Q: A phenylalanine juts from a helix of the target, a ZZ-type domain-containing protein from Drosophilinae, and a 78-residue minibinder lies across it.

The target sequence is: MESDKSEAQCHMGFTCNGCQRRNFPGRRFHCLACFEEFNLCNGCYALDVTTEDHKFDHAMHCILTPASMALFYTKDELRRGKLPVLIRCPYCKINNFNLEEFEQHLKELHPDADPGLLTCYKMNA

The starting binder is: MKNLSPEEKEKLLEKLYEKTFDKMVSKIKKNIKKDPGEVKAEDIIEEQIEFYLNYKKHESLKKKIGKTLKELLELLAQ

The predicted pose of the binder on its target:
């Protein structure tokens, strides 16, 4: 944390497994398929960072910082306690799909996608 | 559209990206109008940087991102 950013603008207590940056800002991508806890910051996800266990097309939840939640979600959505899932397509990097939109997106533009990708998102919805 | 050409796929991706961008902008505008004290300029700038990272291939959408950032910051200043 080298800037004037508040704690609400950062993922406090999280480390990017790609670049090792701690308490990073921006979006956090939490892998649903890796055995151990695995997170990428926005930059590392955009660069398709992989490890021996993590692959670029693993299902990942897009998690917002607390400050970004206030911009993205209404107070009513936040009060209900269950926020709509956010998905970034691993193939084209288009952001902010919900699950129904992502399923249709894969059918239209990525018919060769691993069927396990959509299944993994559905199991963790 | 089962057998899309590369050009047709690119046009669909551009339309889809613009749709998701418009959806996010609409949510931000609603939050500004509903509770302006909860919205800070820094947060708007961060969201626009996120959209910019997704716009690498779409030059016309880069202009839209810049125009939208200016519009959102002016709305917040009211």
């Amino acid at each position: 944390m080298e800037s004037d950013k508040s704690e609400a603008q950062c993922h406090m207590g999280f480390t990017c497994n790609g670049c090792q940056r701690r308490n990073f800002p921006g979006r956090r991508f939490h892998c649903l398929a890796c055995f151990e806890e695995f997170n990428l910051c926005n930059g590392c996800y955009a660069l398709d960072v992989t490890t021996e266990d993590h692959k670029f097309d693993h299902a990942m939840h897009c998690i917002l910082t607390p400050a970004s939640m206030a911009l993205f979600y209404t107070k009513d959505e936040l009060r209900r306690g269950k926020l709509p899932v956010l998905i970034r397509c691993p193939y084209c990097k288009i952001n902010n799909f919900n699950l129904e939109e992502f399923e249709q997106h894969l059918k239209e533009l990525h018919p060769d996608a691993d069927p396990g990708l959509l299944t993994c998102y559905k199991m963790n919805a | 559209m089962k057998n899309l050409s590369p050009e047709e796929k690119e046009k669909l991706l551009e339309k889809l990206y613009e749709k998701t961008f418009d959806k996010m902008v609409s949510k931000i505008k609603k939050n500004i109008k509903k509770d302006p004290g909860e919205v800070k300029a820094e947060d708007i700038i961060e969201e626009q940087i996120e959209f910019y990272l997704n716009y690498k291939k779409h030059e016309s959408l880069k202009k839209k991102i810049g125009k939208t950032l200016k519009e959102l910051l002016e709305l917040l200043a009211q």

How do they meet?

A: That residue is target F72, touched by binder M24 and K27. The binder's first helix runs from target L109 past I94 to L71, a loop passes target K75, and the second helix faces target R27. All structures and binding changes here are computed, not measured.

Q: The first round is K9R, in the binder's first helix, where K9 rests against target L109. What happens?

A: The variant is predicted to bind more tightly and becomes the current lead. R9 hydrogen-bonds to the backbone of target L109, probably helped by arginine's longer reach.

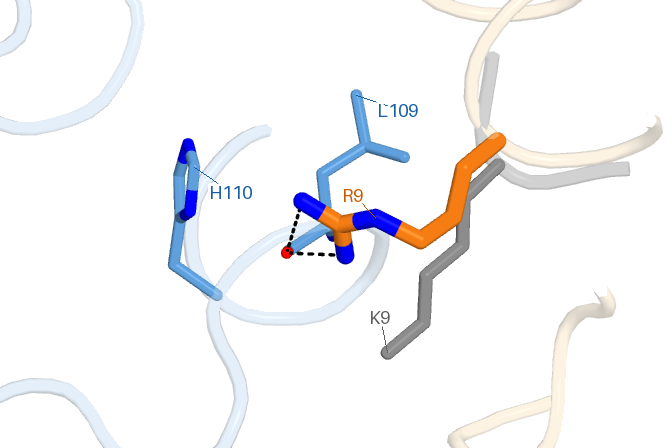
K9R beside target L109 and H110, with the old side chain gray, the new one orange and target residues blue. Only one of the repeated predictions is pictured each time, with dashes for its possible hydrogen bonds; the text goes by what most predictions agree on, which may be fewer bonds.

Q: In the current lead's second helix, D43 hydrogen-bonds to target Q9. What about D43N?

A: Predicted binding is stronger, and the swap is kept. N43 makes the same bond, so its own contacts don't explain the gain. Elsewhere, binder K23 and E47 gain hydrogen bonds, while binder E50 loses its salt bridge to target R27.

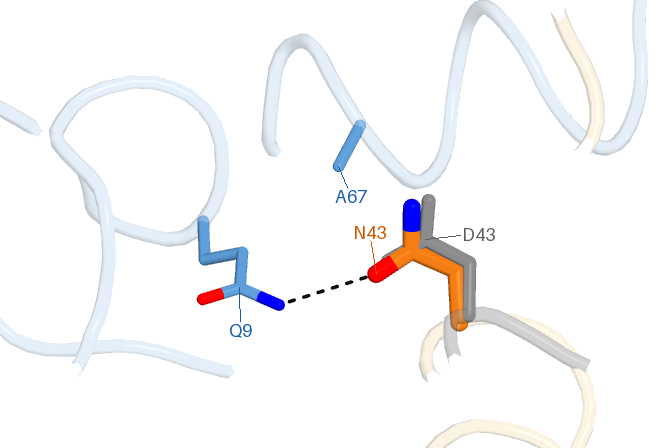
D43N with target Q9 and A67.

Q: Y17R and N31K come together in the first helix. Y17 touches target I94 and bonds to the C92 backbone; N31 bonds to the backbone of target A70, L71 and Y73. How do they fare?

A: The pair is computed to be favorable and carries forward. R17 still touches target I94, K31 bonds to the backbone of target A70 and Y73, and binder E50 gains a salt bridge to target R88. Neither swap can take the credit alone.

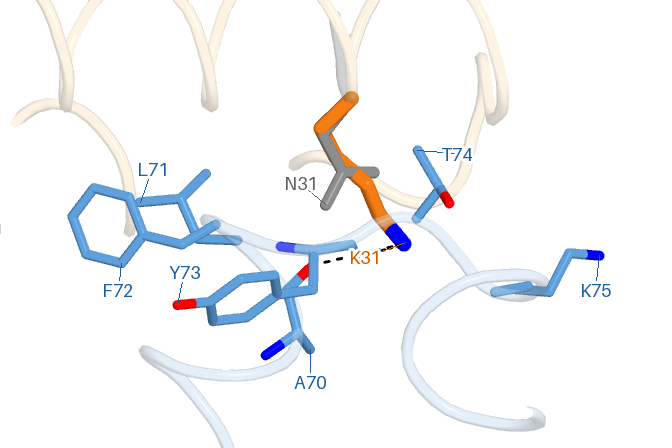
N31K with target A70 through K75.

Q: Binder K34, late in the first helix, leans on target T74. What does K34E do?

A: It is predicted to weaken binding greatly, so K34 stays. E34 finds no lasting contact, and binder K30 loses its salt bridge to target E77. Added negative charge may be unwelcome near that glutamate.

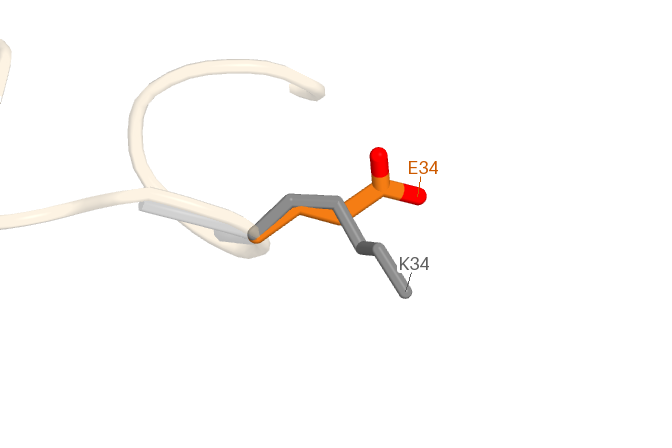
K34E, with the old binder laid onto the new pose.

Q: In the binder's loop, E38 forms a salt bridge with target K75. And E38K?

A: Predicted binding is weaker, and the swap is dropped. K38 has no stable partner, presumably because an attracting pair has become two positive charges.

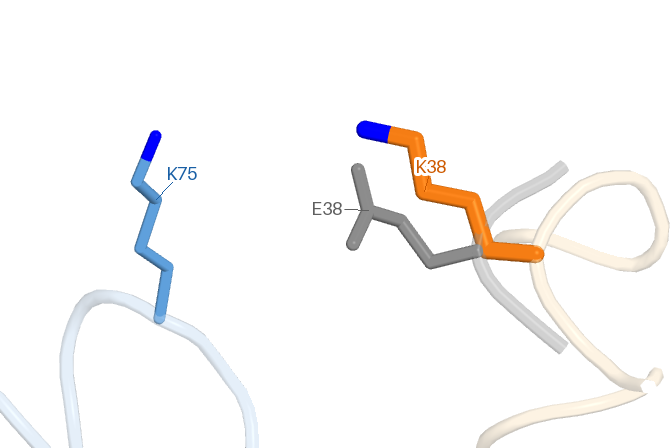
E38K with target K75.

Q: Binder K23, midway along the first helix, pairs with target E101 and bonds to the N96 backbone. How does K23E compare?

A: It is predicted to bind far more weakly than the current lead. Both interactions vanish, likely because glutamate repels target E101 and cannot donate a hydrogen bond to a backbone carbonyl.

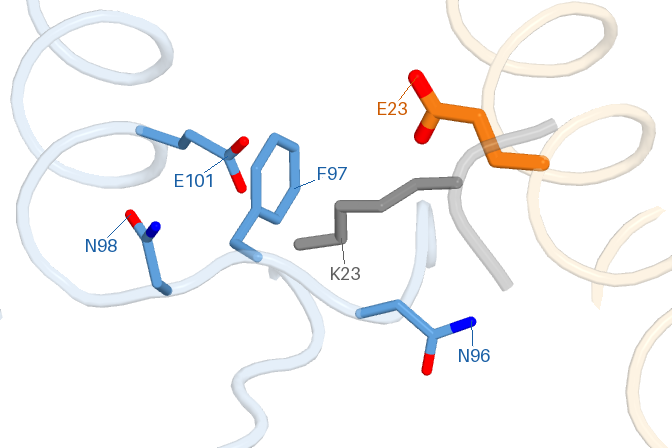
K23E with target N96, F97, N98 and E101.

Q: This round combines K30H, N43D and E46F. K30 contacts target T74 and E77, N43 grazes target Q9 and L71, and E46 grazes target K5 and Q9. What is the result?

A: Together they are predicted to strengthen binding, and this becomes the current lead, with D43 restored. H30 only brushes target T74, D43 stays marginal, and F46 skims target K5, P25 and G26. Such light contacts don't explain the gain or single out a swap.

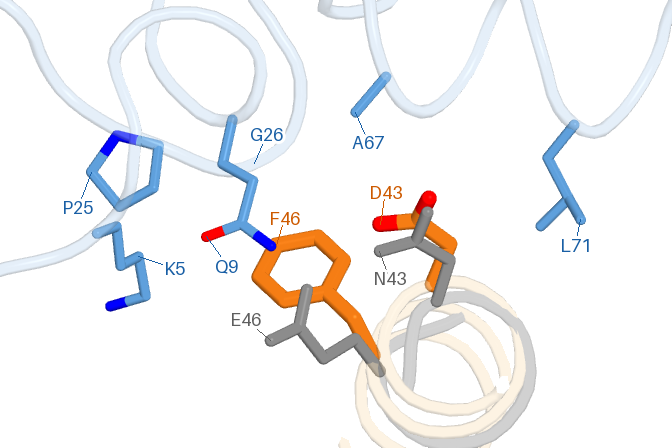
E46F and N43D with target K5, Q9, P25, G26, A67 and L71.

Q: Binder K31 bonds to the backbone of target A70 and Y73 and lies against L71. What follows from K31L?

A: The swap is computed to be strongly unfavorable. L31 still touches target L71, but the bonds go, and binder K34 and D35 lose contacts too. Lysine probably caps exposed carbonyls at the end of the target helix, which leucine cannot do.

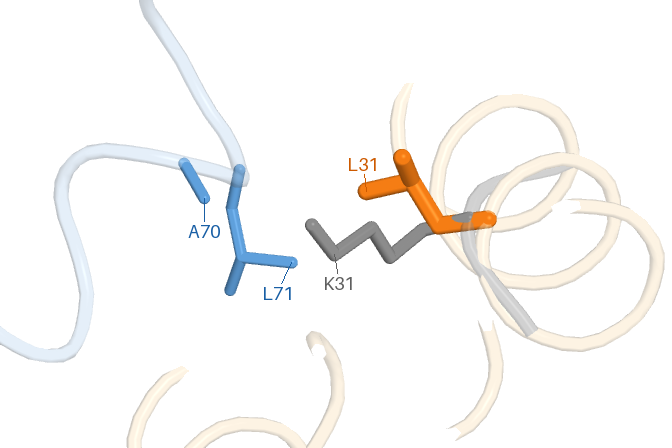
K31L with target A70 and L71, the old binder laid onto the new pose.

Q: Binder loop residue D35 touches target T74 and K75, bonding to the latter's backbone. What about D35E?

A: Predicted binding is essentially unchanged, and D35 stays. E35 makes the same contacts, suggesting that the loop accommodates either length of acid.

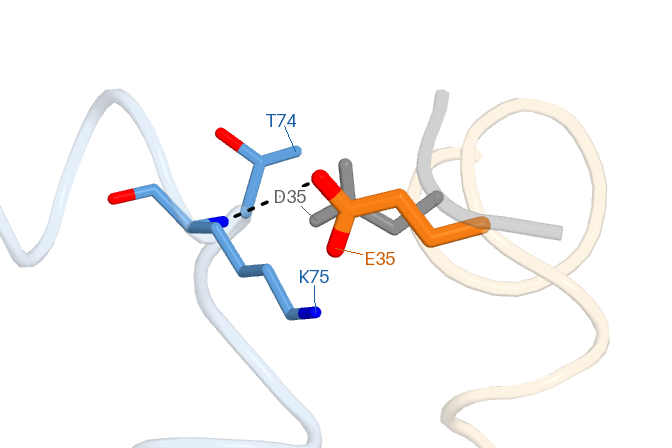
D35E with target T74 and K75.

Q: K27, in the binder's first helix, lies against target F72. How does K27E fare?

A: This variant is predicted to bind more weakly. E27 still touches target F72, but binder K23 and M24 lose hold of target N96. The charge reversal may disturb how the helix sits, though the local contact shows no cause.

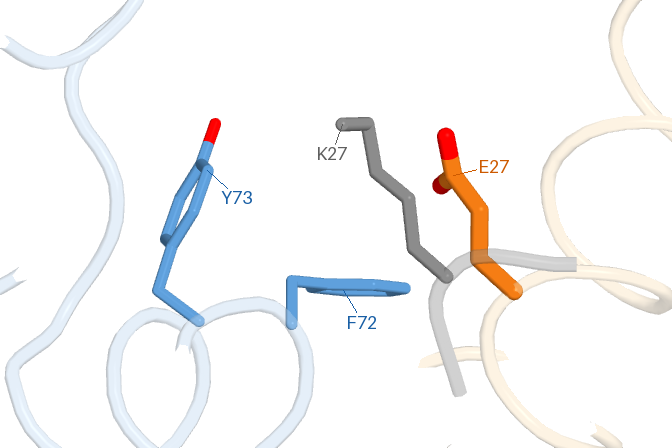
K27E with target F72 and Y73.

Q: Now D35K, F46E and E50N. D35 holds target T74 and K75, F46 skims target K5, P25 and G26, and E50 hydrogen-bonds to target N42. What happens?

A: Predicted binding is much weaker, so none is kept. E46 gains a salt bridge to target K5, and N50 bonds through backbone to target N42, but K35 has no settled contact. A lysine near target K75 is a plausible cost, though this round doesn't isolate it.

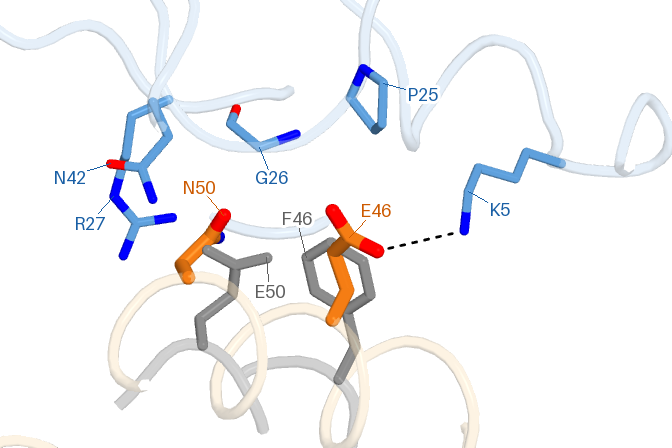
F46E and E50N with target K5, P25, G26, R27 and N42.

Q: Binder I28 nestles against target L71 and F72, while binder E50 bonds to target N42. What of I28Y with E50T?

A: The pair is computed to be highly unfavorable. The binder shifts, Y28 touches only target L71, and T50 hardly reaches target R27 and N42. Tyrosine may be too bulky, threonine too short, or both.

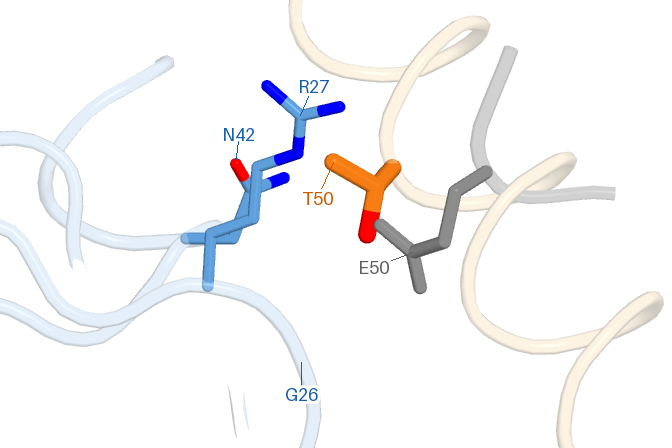
E50T with target G26, R27 and N42.

Q: K23W, I28L and K31V all alter the first helix. K23 holds target N96 and E101, I28 meets target L71 and F72, and K31 bonds to target A70 and Y73. How does that go?

A: The set is predicted to weaken binding sharply. The binder cannot be placed reliably, so its new contacts are unknown. Losing both lysines is a likely contributor, given the single swaps at those positions.

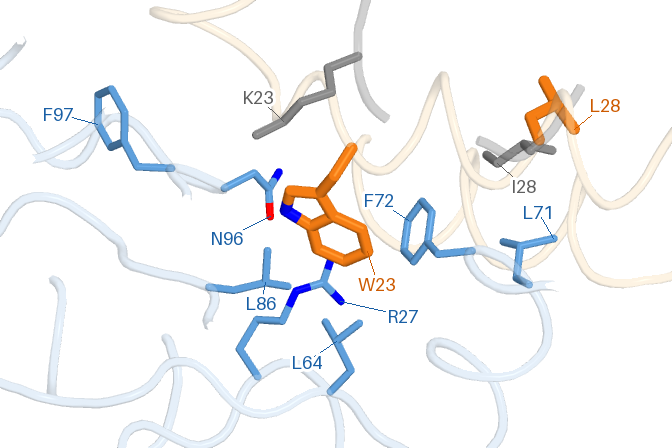
K23W and I28L laid onto the earlier design's pose, near target L71, F72, N96 and F97.

Q: Back at binder E38, the partner of target K75, what does E38R do?

A: It is computed to be unfavorable. R38 makes no lasting contact, and binder K34 and D35 let go of target T74. As with lysine, repulsion from target K75 is the likely cause.

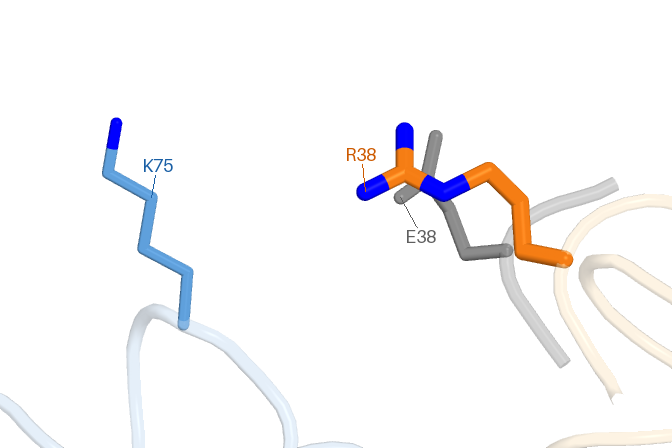
E38R with target K75.

Q: Consider L12F, I28E and Y55T. L12 touches target L109, I28 meets target L71 and F72, and Y55, in the second helix, hydrogen-bonds to target N95. What is predicted?

A: Predicted binding is far weaker, with no dependable arrangement of the complex. A charge against target L71 and F72 could be costly, but the swaps' effects can't be separated.

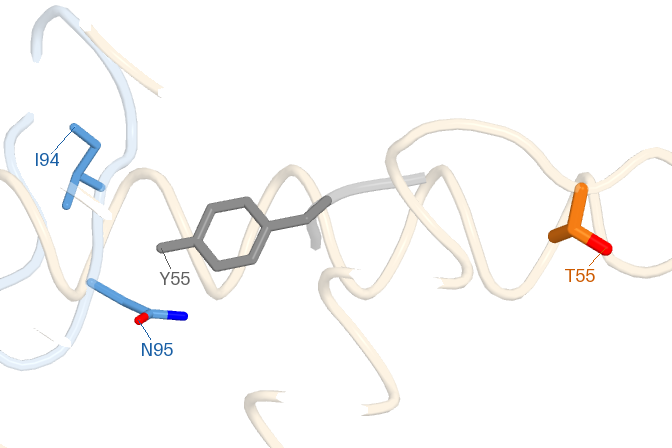
Y55T laid onto the earlier design's pose, with target I94 and N95.

Q: E47, in the binder's second helix, pairs with target R27, bonds to S68 and touches L71 and F72. What about E47F?

A: The variant is predicted to bind more weakly. F47 keeps target L71 and F72 but gives up the salt bridge and hydrogen bond, which nonpolar contact apparently cannot replace.

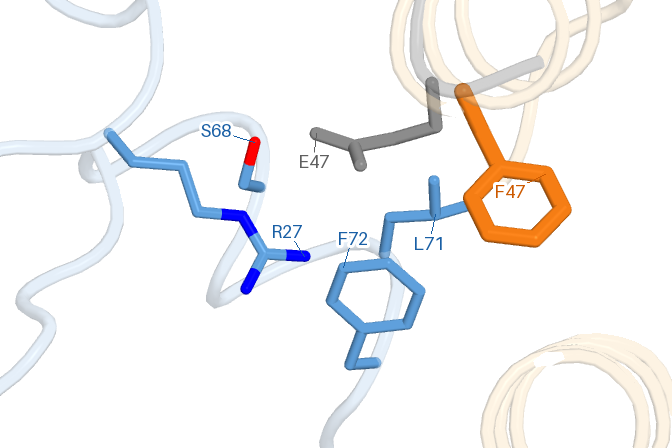
E47F with target R27, S68, L71 and F72.

Q: And E47V, replacing that same partner of target R27 and S68?

A: It too is predicted to weaken binding. V47 reaches only target L71, again suggesting that the carboxylate's polar contacts matter.

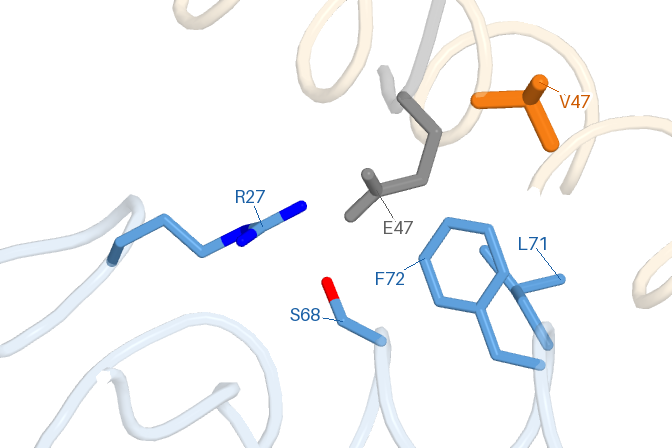
E47V with target R27, S68, L71 and F72.

Q: How do D35K and E50K fare together, given that D35 holds target T74 and K75, and E50 bonds to target N42?

A: They are computed to be very unfavorable. K35 only brushes target T74, while K50 bonds to target Q9 and S68 but sits close to R27. Each lysine probably meets like charge, though their shares are unknown.

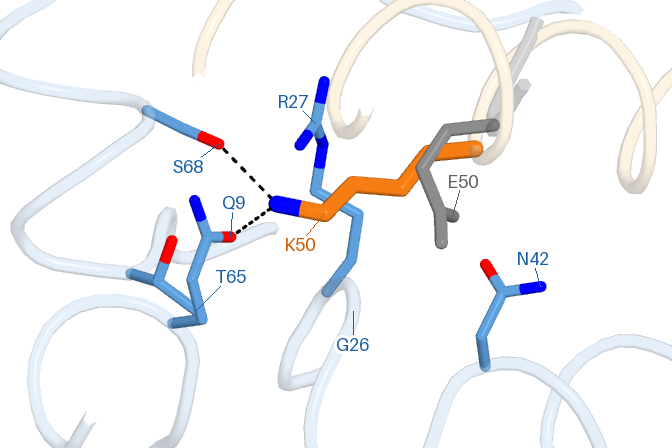
E50K with target Q9, R27, N42 and S68.

Q: What does E47R do where the binder's glutamate meets target R27, S68, L71 and F72?

A: Predicted binding is much weaker, and E47 stays. R47 retains only target L71 and F72. Repulsion from target R27 would explain a larger penalty than with the neutral replacements.

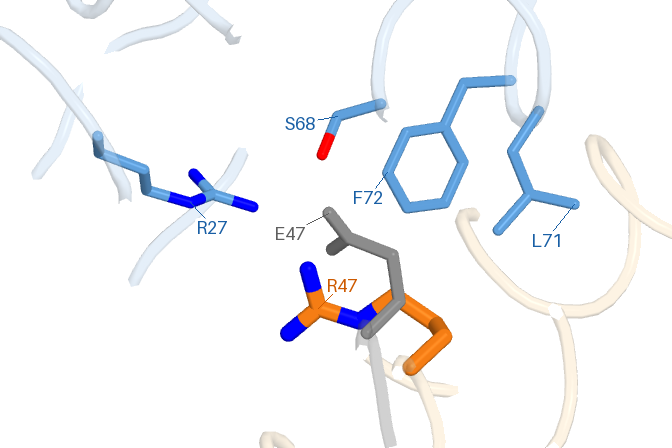
E47R with target R27, S68, L71 and F72.

Q: Which design ranks best overall?

A: The one carrying K9R, Y17R, K30H, N31K and E46F, with position 43 back at aspartate. It is predicted to bind far more tightly than the start, and its interface is modelled with confidence.

Its sequence is: MKNLSPEEREKLLEKLREKTFDKMVSKIKHKIKKDPGEVKAEDIIFEQIEFYLNYKKHESLKKKIGKTLKELLELLAQ

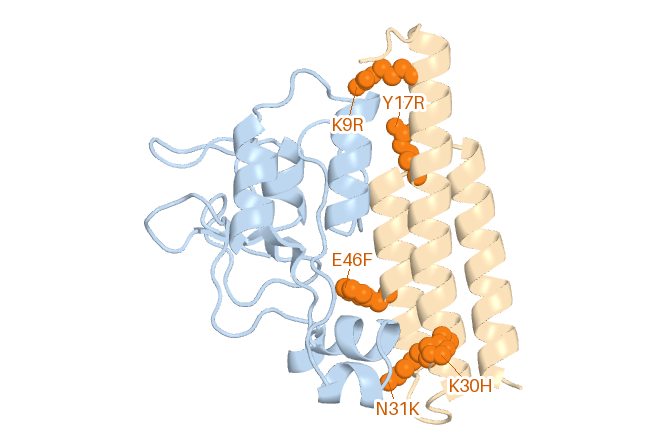
The whole final complex, target pale blue and binder pale orange, with side chains that differ from the start as orange spheres.

Q: What does this target want from a binder?

A: The predictions favor a nonpolar face bordered by matched charges. Binder L12, L13 and L16 cover the patch around target I94, F97 and L109, while binder M24 and I28 meet target F72. Aliphatic side chains seem suitable there, although none was changed alone.

Along the first helix, they favor long, positive side chains: R9 for the target L109 backbone, K23 for target N96 and E101, K27 against target F72, K31 for the target A70 and Y73 backbone, and K34 beside target T74. Beyond that helix they favor acids: D or E at 35 and E38 by target K75, E47 for target R27 and S68, and, less certainly, E50 for target N42.

On the binder, they disfavor glutamate at 23, 27 or 34, leucine at 31, nonpolar replacements at 47, and positive charge at 38 or 47, probably at 35 and 50 as well.